Designing a minibinder for an ASCH domain protein

A tryptophan on one of the target's strands marks the site of interest, with threonines beside it and charged residues and a tyrosine around the rim. The target is an ASCH domain-containing protein from the Microgenomates group, and the sequence may cover just one of its domains. The binder is a helical protein of 74 residues.

Target: MDKQSNVIGFAPNLVPLIKKGTKTLTYRVGDKYGYLKVGDKILFKNSENNKVVGELEITETNWTTFKDLPIDRQGHEIYPSKQAQKDTFKKYYKQDIKDNEPILVLGFKLLTLQKGN

Starting binder: SEERRRALAEQIDRFIRRYIAKIRAAKARGASAEEIEELFDDLFSIIRYFMSREPSMRRELKYYERVARRLRRQ

This is the structural model for those sequences.
């Protein structure tokens, strides 16, 4: 069965940062978006109301481990500590996150906004 | 789709090869036995993670598992 998703969700407070271009990275647990490659286009949505906001172009696809994932990389919101980063991941994924957990790093840029956004 | 599976497989392949290179580099610079063992533990955990999630990559991942075991014995 195909695991692909044609849309990627963001928390409402992150959507304005993507629109401004200051947020260009997202970190994901699991392989749901592992099929993406540089140059791919994907719709993004507000995960609270599920409304599509616009379209992104993928600029980076890399895997790393949680322990090697930076807390302060430019283009991503800053975590005050590694523990804060872990707590955030545990909250979003409702599971403990191992230090060697594979993490997908997706880089992107805004292509278009859907009308009314 | 087959193209999307190939894209994921290539990313996993790059990740594992980078980790193997990381271990070889650590050995070359004389890293401690504890650091080397931690890197191997991480590498095997990464391989198991993808083996359980991507059955279509089982053959490639088993190959990397054999490479890792050989490297560990050196």
């Amino acid at each position: 069965m195909d695991k692909q998703s044609n849309v990627i969700g963001f928390a409402p407070n992150l959507v304005p940062l993507i629109k401004k271009g200051t947020k260009t990275l997202t970190y994901r647990v699991g392989d749901k978006y592992g099929y993406l490659k540089v140059g791919d286009k994907i719709l993004f949505k507000n995960s609270e109301n599920n409304k599509v906001v616009g379209e992104l172009e993928i600029t980076e696809t890399n895997w790393t481990t949680f322990k090697d994932l930076p807390i302060d990389r430019q283009g991503h919101e800053i975590y005050p500590s590694k523990q804060a980063q872990k707590d955030t991941f545990k909250k979003y994924y409702k599971q403990d996150i191992k230090d060697n957990e594979p993490i997908l790093v997706l880089g992107f840029k805004l292509l278009t906004l859907q009308k009314g956004n | 789709s087959e193209e999307r599976r190939r894209a994921l497989a290539e990313q996993i392949d790059r990740f594992i090869r980078r980790y193997i290179a990381k271990i070889r580099a650590a050995k070359a610079r004389g890293a401690s036995a504890e650091e080397i063992e931690e890197l191997f533990d991480d590498l095997f955990s990464i391989i198991r993670y993808f083996m359980s999630r991507e059955p279509s990559m089982r053959r490639e991942l088993k190959y990397y598992e054999r490479v890792a075991r050989r490297l560990r014995r050196q």

All structures and binding effects here are computed, and however reasonable they look, none has been measured.

The binder's first helix runs past the target's Y35, K37 and W63, while its second faces K67, N100 and P102. Every substitution is in the binder, and each variant is compared with the working design, the best one so far.

1. What do L8I and I12V do together? In the first helix, L8 rests against the target's G34, and I12 has no lasting contact with the target.

Prediction: The modelled interaction gets stronger, and this variant becomes the working design. I8 lies against the target's Y35, and V12 grazes W63. The binder's Q11 trades its hydrogen bond to W63 for one to T61, and its R4 gains one to S5. Branched side chains may fit this surface better, though neither substitution can be credited alone.

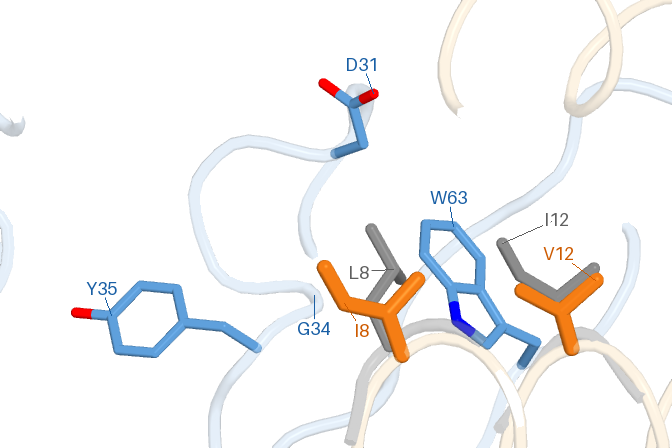
L8I and I12V near the target's D31, G34, Y35 and W63, with old side chains in gray, new ones in orange and target residues in blue. These views use one predicted model apiece and draw its polar contacts as dashes; the text goes by what most predictions agree on, which may be fewer bonds.

2. How does E3T fare? E3, near the start of the first helix, forms a salt bridge with the target's K37.

Prediction: A weaker modelled interaction results. T3 only brushes K37, probably because threonine is too short and lacks the charge to pair with lysine. The hydrogen bonds just gained to the target's S5 and T61 also go.

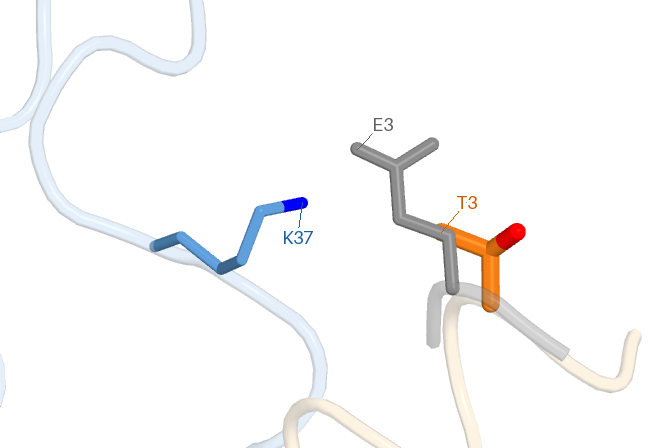
E3T beside the target's K37.

3. What follows from D13H with F15M? Both lie in the first helix, where D13 makes no stable target contact and F15 presses against the target's W63 and T64.

Prediction: The modelled interaction becomes far weaker, and the binder cannot be placed with confidence. Flexible methionine may be a poor stand-in for a flat ring beside tryptophan, but D13H could also contribute.

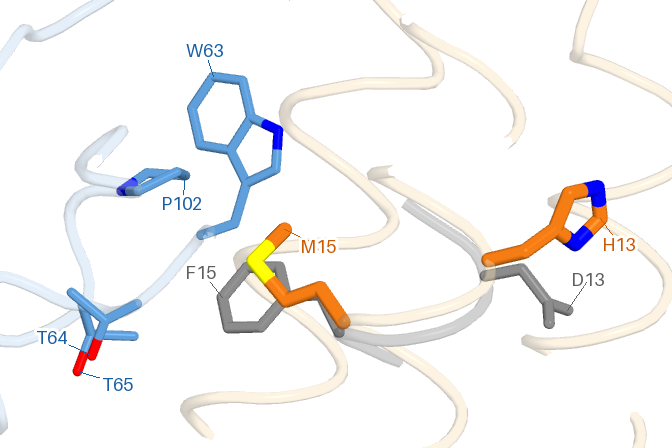
F15M and D13H, with the target's W63, T64, T65 and P102.

4. And F15Y with R53K? F15 sits on the target's W63 and T64, while R53, in the second helix, leans on its D31.

Prediction: No reliable pose emerges, and the modelled interaction is much weaker. The substitutions preserve the ring and the charge, respectively. Tyrosine's hydroxyl may find no room, or lysine may lack arginine's broad contact surface; this variant cannot separate the two.

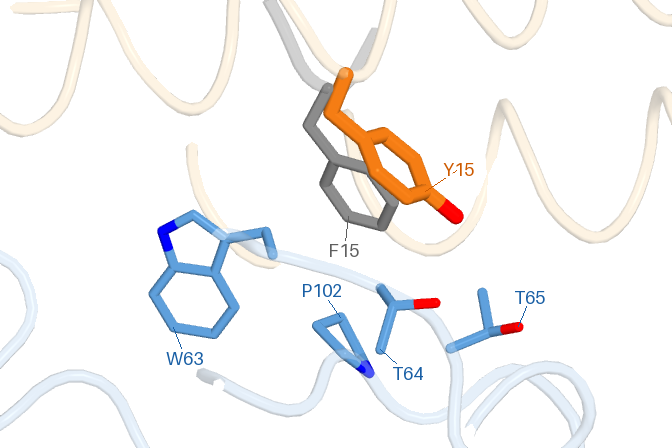
F15Y, laid onto the earlier design's pose, with the target's W63, T64, T65 and P102.

5. What happens with Y19N? In the first helix, Y19 lightly touches the target's T65, K67 and D68.

Prediction: The modelled interaction weakens. N19 keeps no steady contact, and the binder loses hydrogen bonds to the target's S5 and the G34 backbone. Even in light contact, the large ring may cover surface that asparagine cannot reach.

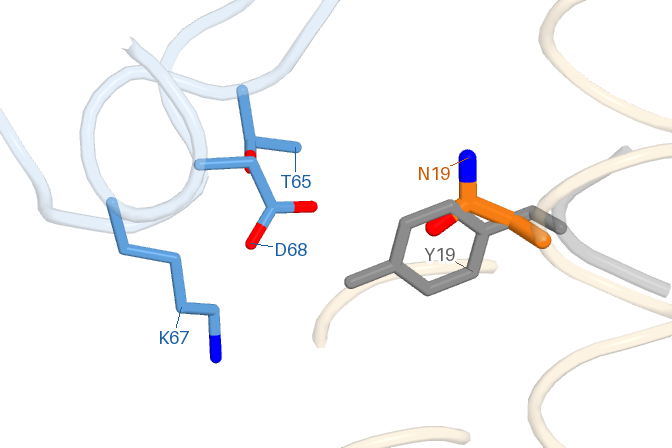
Y19N near the target's T65, K67 and D68.

6. What about E38K with D42E? Both original residues, in the second helix, form salt bridges with the target's K67. D42 also nestles against its N100 and hydrogen-bonds to it.

Prediction: This pair makes the modelled interaction far weaker. K38 puts a positive charge close to K67, and E42 keeps the salt bridge but loses N100. Both the repulsion and the lost contact are plausible causes.

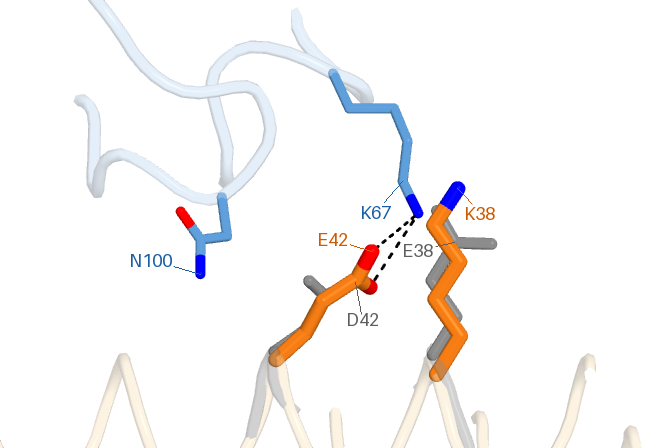
D42E and E38K beside the target's K67 and N100.

7. How does the interface respond to A7V? A7, in the first helix, lies against the target's K37.

Prediction: The modelled interaction strengthens, so A7V joins the working design. V7 touches both K37 and Y35. Its extra methyl groups probably fill space between the lysine's hydrocarbon stem and the tyrosine ring. The gain comes despite lost hydrogen bonds from the binder's R4 to S5 and from its Q11 to the G34 backbone.

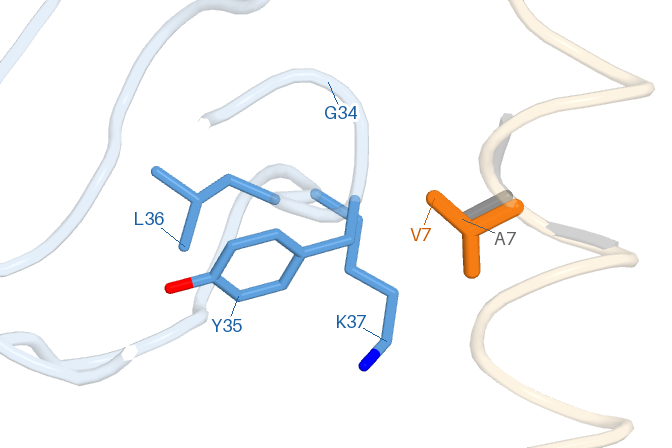
A7V among the target's G34, Y35, L36 and K37.

8. What does D42E do by itself? D42 still pairs with the target's K67 and both touches and hydrogen-bonds to N100.

Prediction: The modelled interaction is far weaker, with no dependable pose. The charge is unchanged, so length is the likely problem. One extra methylene may carry the carboxylate past the spot where it can serve both partners, which fits the loss of N100 in variant 6.

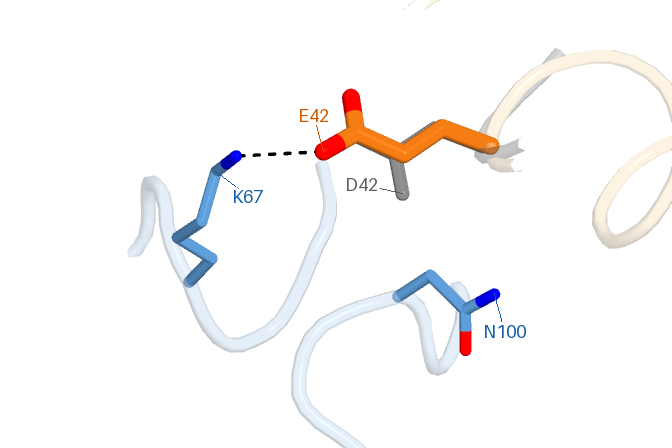
D42E with the target's K67 and N100.

9. Where do E54L and Y64H lead? E54, in a binder loop, sits close to the like-charged D31 of the target. The binder's Y64, in the third helix, has no regular target contact.

Prediction: The modelled interaction stays about the same, and neither substitution is kept. L54 skims D31, and H64 makes no steady contact. Any relief from repulsion may be offset elsewhere, since the binder's R53 no longer rests on D31 and its R14 loses hydrogen bonds to T61 and N62, although other contacts form.

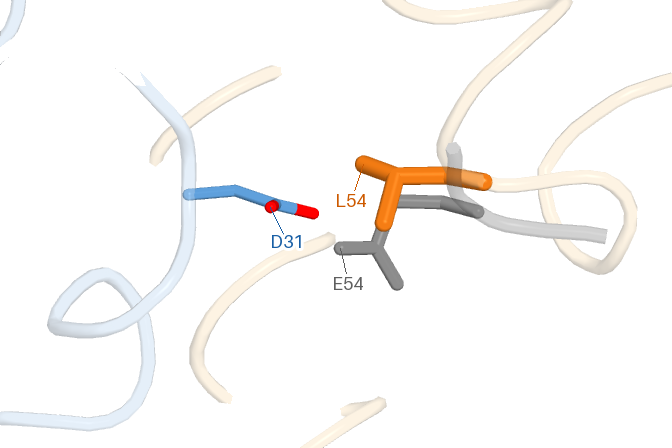
E54L near the target's D31.

10. What comes of F50I with R53Q? In the second helix, F50 lies against the target's W63 and P102, while R53 touches D31 and forms a salt bridge with it.

Prediction: The modelled interaction weakens sharply, leaving the binder's placement uncertain. Isoleucine lacks a flat face to offer tryptophan and proline, and glutamine lacks a charge to offer aspartate. Either loss, or both, could be responsible.

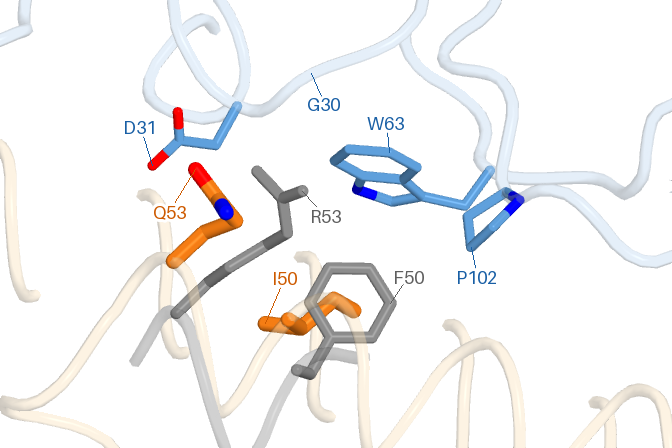
F50I and R53Q, with the target's G30, D31, W63 and P102.

11. What is the effect of I8Q with V67T? I8 rests on the target's Y35, and the binder's V67, in the third helix, has no consistent target contact.

Prediction: Here the modelled interaction gets weaker. Q8 lies against G34 instead of Y35, T67 makes no steady contact, and the binder's R14 loses its hydrogen bonds to T61 and N62. A polar side chain may suit the tyrosine ring less well, though V67T could also disturb the binder's own fold.

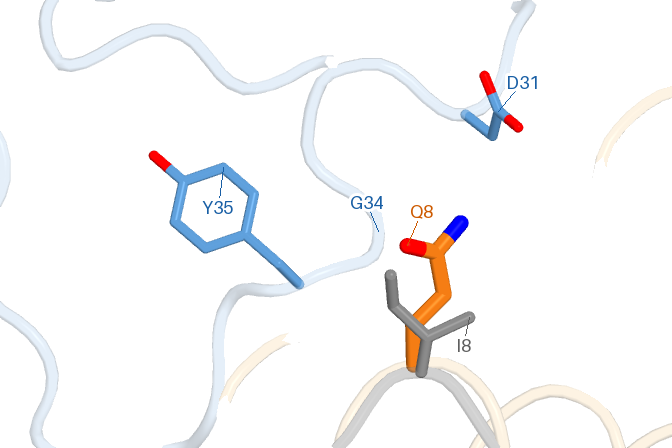
I8Q near the target's D31, G34 and Y35.

12. Suppose I8Q is paired with F15E instead? I8 contacts the target's Y35, and F15 covers W63 and T64.

Prediction: A much weaker modelled interaction follows, without a trustworthy pose. The drop exceeds that of the other I8Q variant, which points toward F15E without isolating it. Burying a carboxylate against tryptophan would probably be costly.

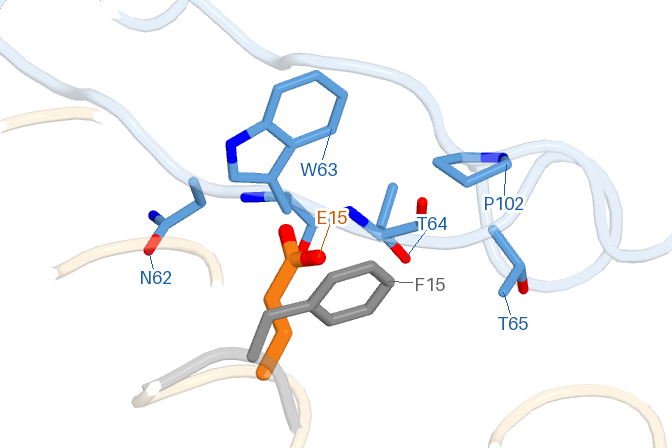
F15E, laid onto the earlier design's pose, with the target's N62, W63, T64, T65 and P102.

13. How does Y19Q compare? In the current working design, Y19 sits against the target's T65.

Prediction: The modelled interaction gets far weaker. Q19 holds no lasting contact, the binder's I8 leaves Y35, and its D42 loses the hydrogen bond to N100. These distant changes suggest that the ring helps set the position of both helices.

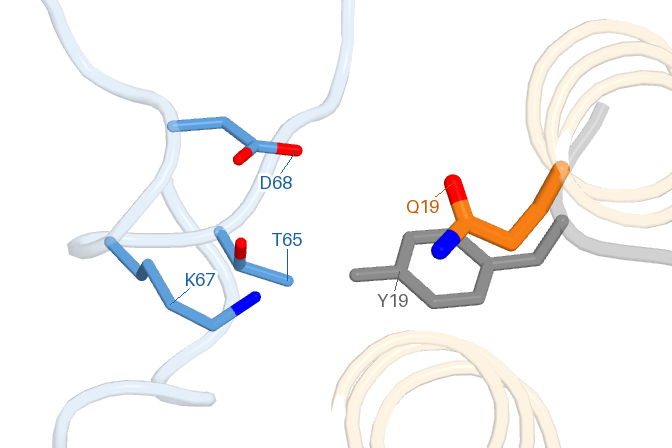
Y19Q near the target's T65, K67 and D68.

14. What does K22R bring? K22, further along the first helix, forms a salt bridge with the target's D68.

Prediction: The modelled interaction is essentially unchanged, and the working design keeps lysine. R22 makes the same salt bridge, so either long, positive side chain appears to serve.

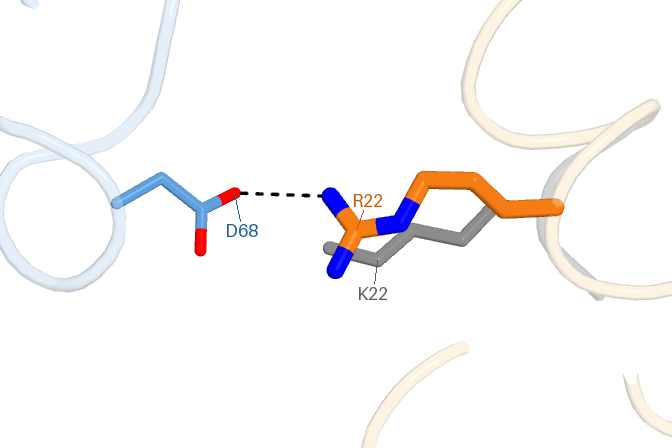
K22R beside the target's D68.

15. And Y49Q? Y49, in the second helix, lies against the target's P102.

Prediction: This leaves the modelled interaction much weaker. Q49 still touches P102, while the binder's R53 gains a salt bridge to E101 and its R14 loses the hydrogen bond to N62. The contacts alone do not explain so large a drop, though an aromatic face generally suits proline better than an amide does.

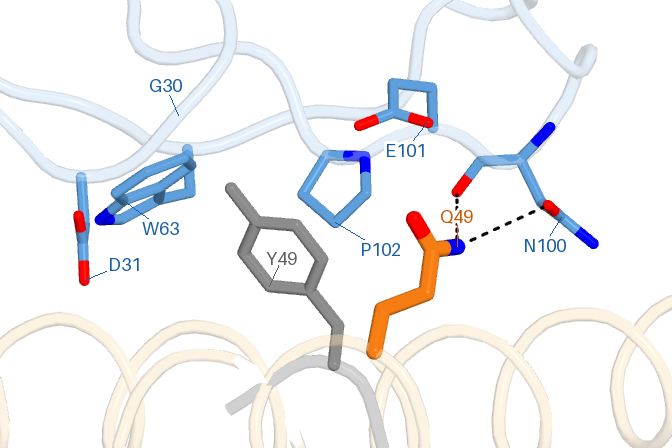
Y49Q among the target's G30, D31, W63, N100, E101 and P102.

16. What happens when R4Y accompanies Y19L? R4, early in the first helix, rests on the target's Y35, and Y19 on its T65.

Prediction: The modelled interaction weakens greatly. Y4 touches the target's M1 and Y35, but L19 finds no steady partner. Amid other shifts, the binder's D42 again loses its hydrogen bond to N100, and F50 leaves P102. The resemblance to Y19Q suggests that hydrophobicity alone cannot replace the ring, although R4Y may share the blame.

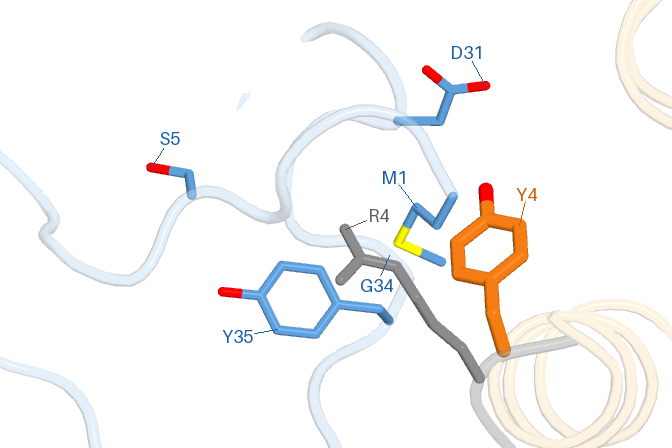
R4Y with the target's M1, S5, D31, G34 and Y35.

17. What do E3F and Y19K do together? E3 now only grazes the target's K37, and Y19 lies on its T65.

Prediction: The modelled interaction comes out far weaker. F3 rests against K37 and K19 forms a salt bridge with the target's D68, yet the binder's D42 loses N100 and its R14 loses the hydrogen bond to N62. The new charge pair apparently fails to make up for the missing ring, though the effect of E3F is unresolved.

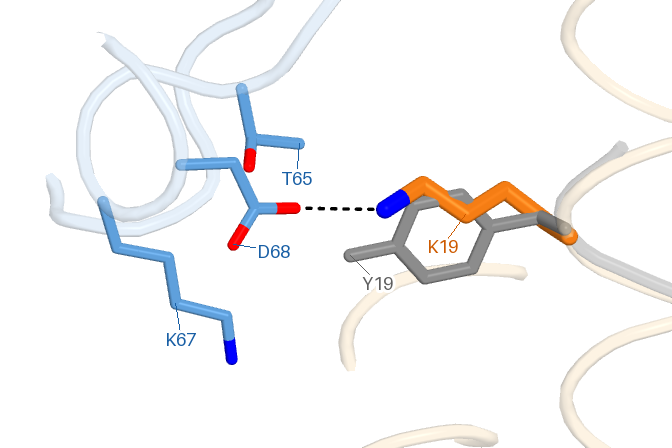
Y19K near the target's T65, K67 and D68.

The best design overall is variant 7, which carries A7V, L8I and I12V. Its modelled interaction is stronger than that of the starting binder, and its interface is predicted with confidence.

Final binder: SEERRRVIAEQVDRFIRRYIAKIRAAKARGASAEEIEELFDDLFSIIRYFMSREPSMRRELKYYERVARRLRRQ

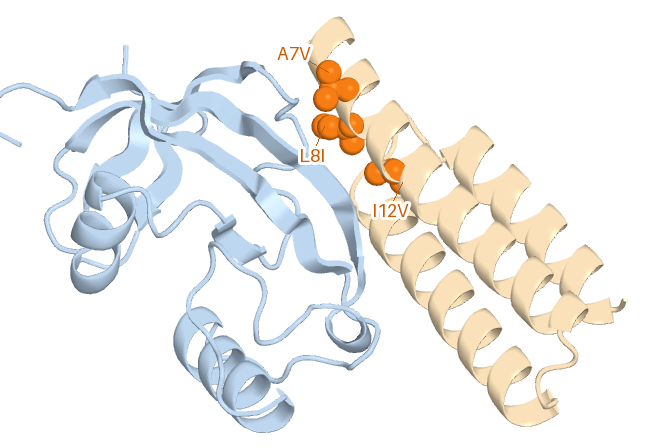
The whole final complex, with the target in pale blue, the binder in pale orange and the side chains that differ from the start as orange spheres.

What does this target want from a binder? The predictions favor aromatic side chains at the center: binder F15 and F50 on the target's W63, Y49 and F50 on P102, and Y19 on T65. The evidence is most direct for Y19 and Y49, since F15 and F50 change only alongside other residues. Near the target's Y35 and K37, they favor compact, branched hydrophobic residues, with valine at binder position 7 and, less certainly, isoleucine at 8 together with valine at 12.

Around this center, the predictions favor aspartate at binder position 42 for the target's K67 and N100, and either lysine or arginine at 22 for D68. The best design also retains E3 near K37 and R53 against D31, while its Q11, R14 and R18 hydrogen-bond to the target strand from T61 to W63. The changes they disfavor are replacing the central rings, lengthening D42, swapping E3 for threonine and, probably, placing a positive charge next to the target's K67.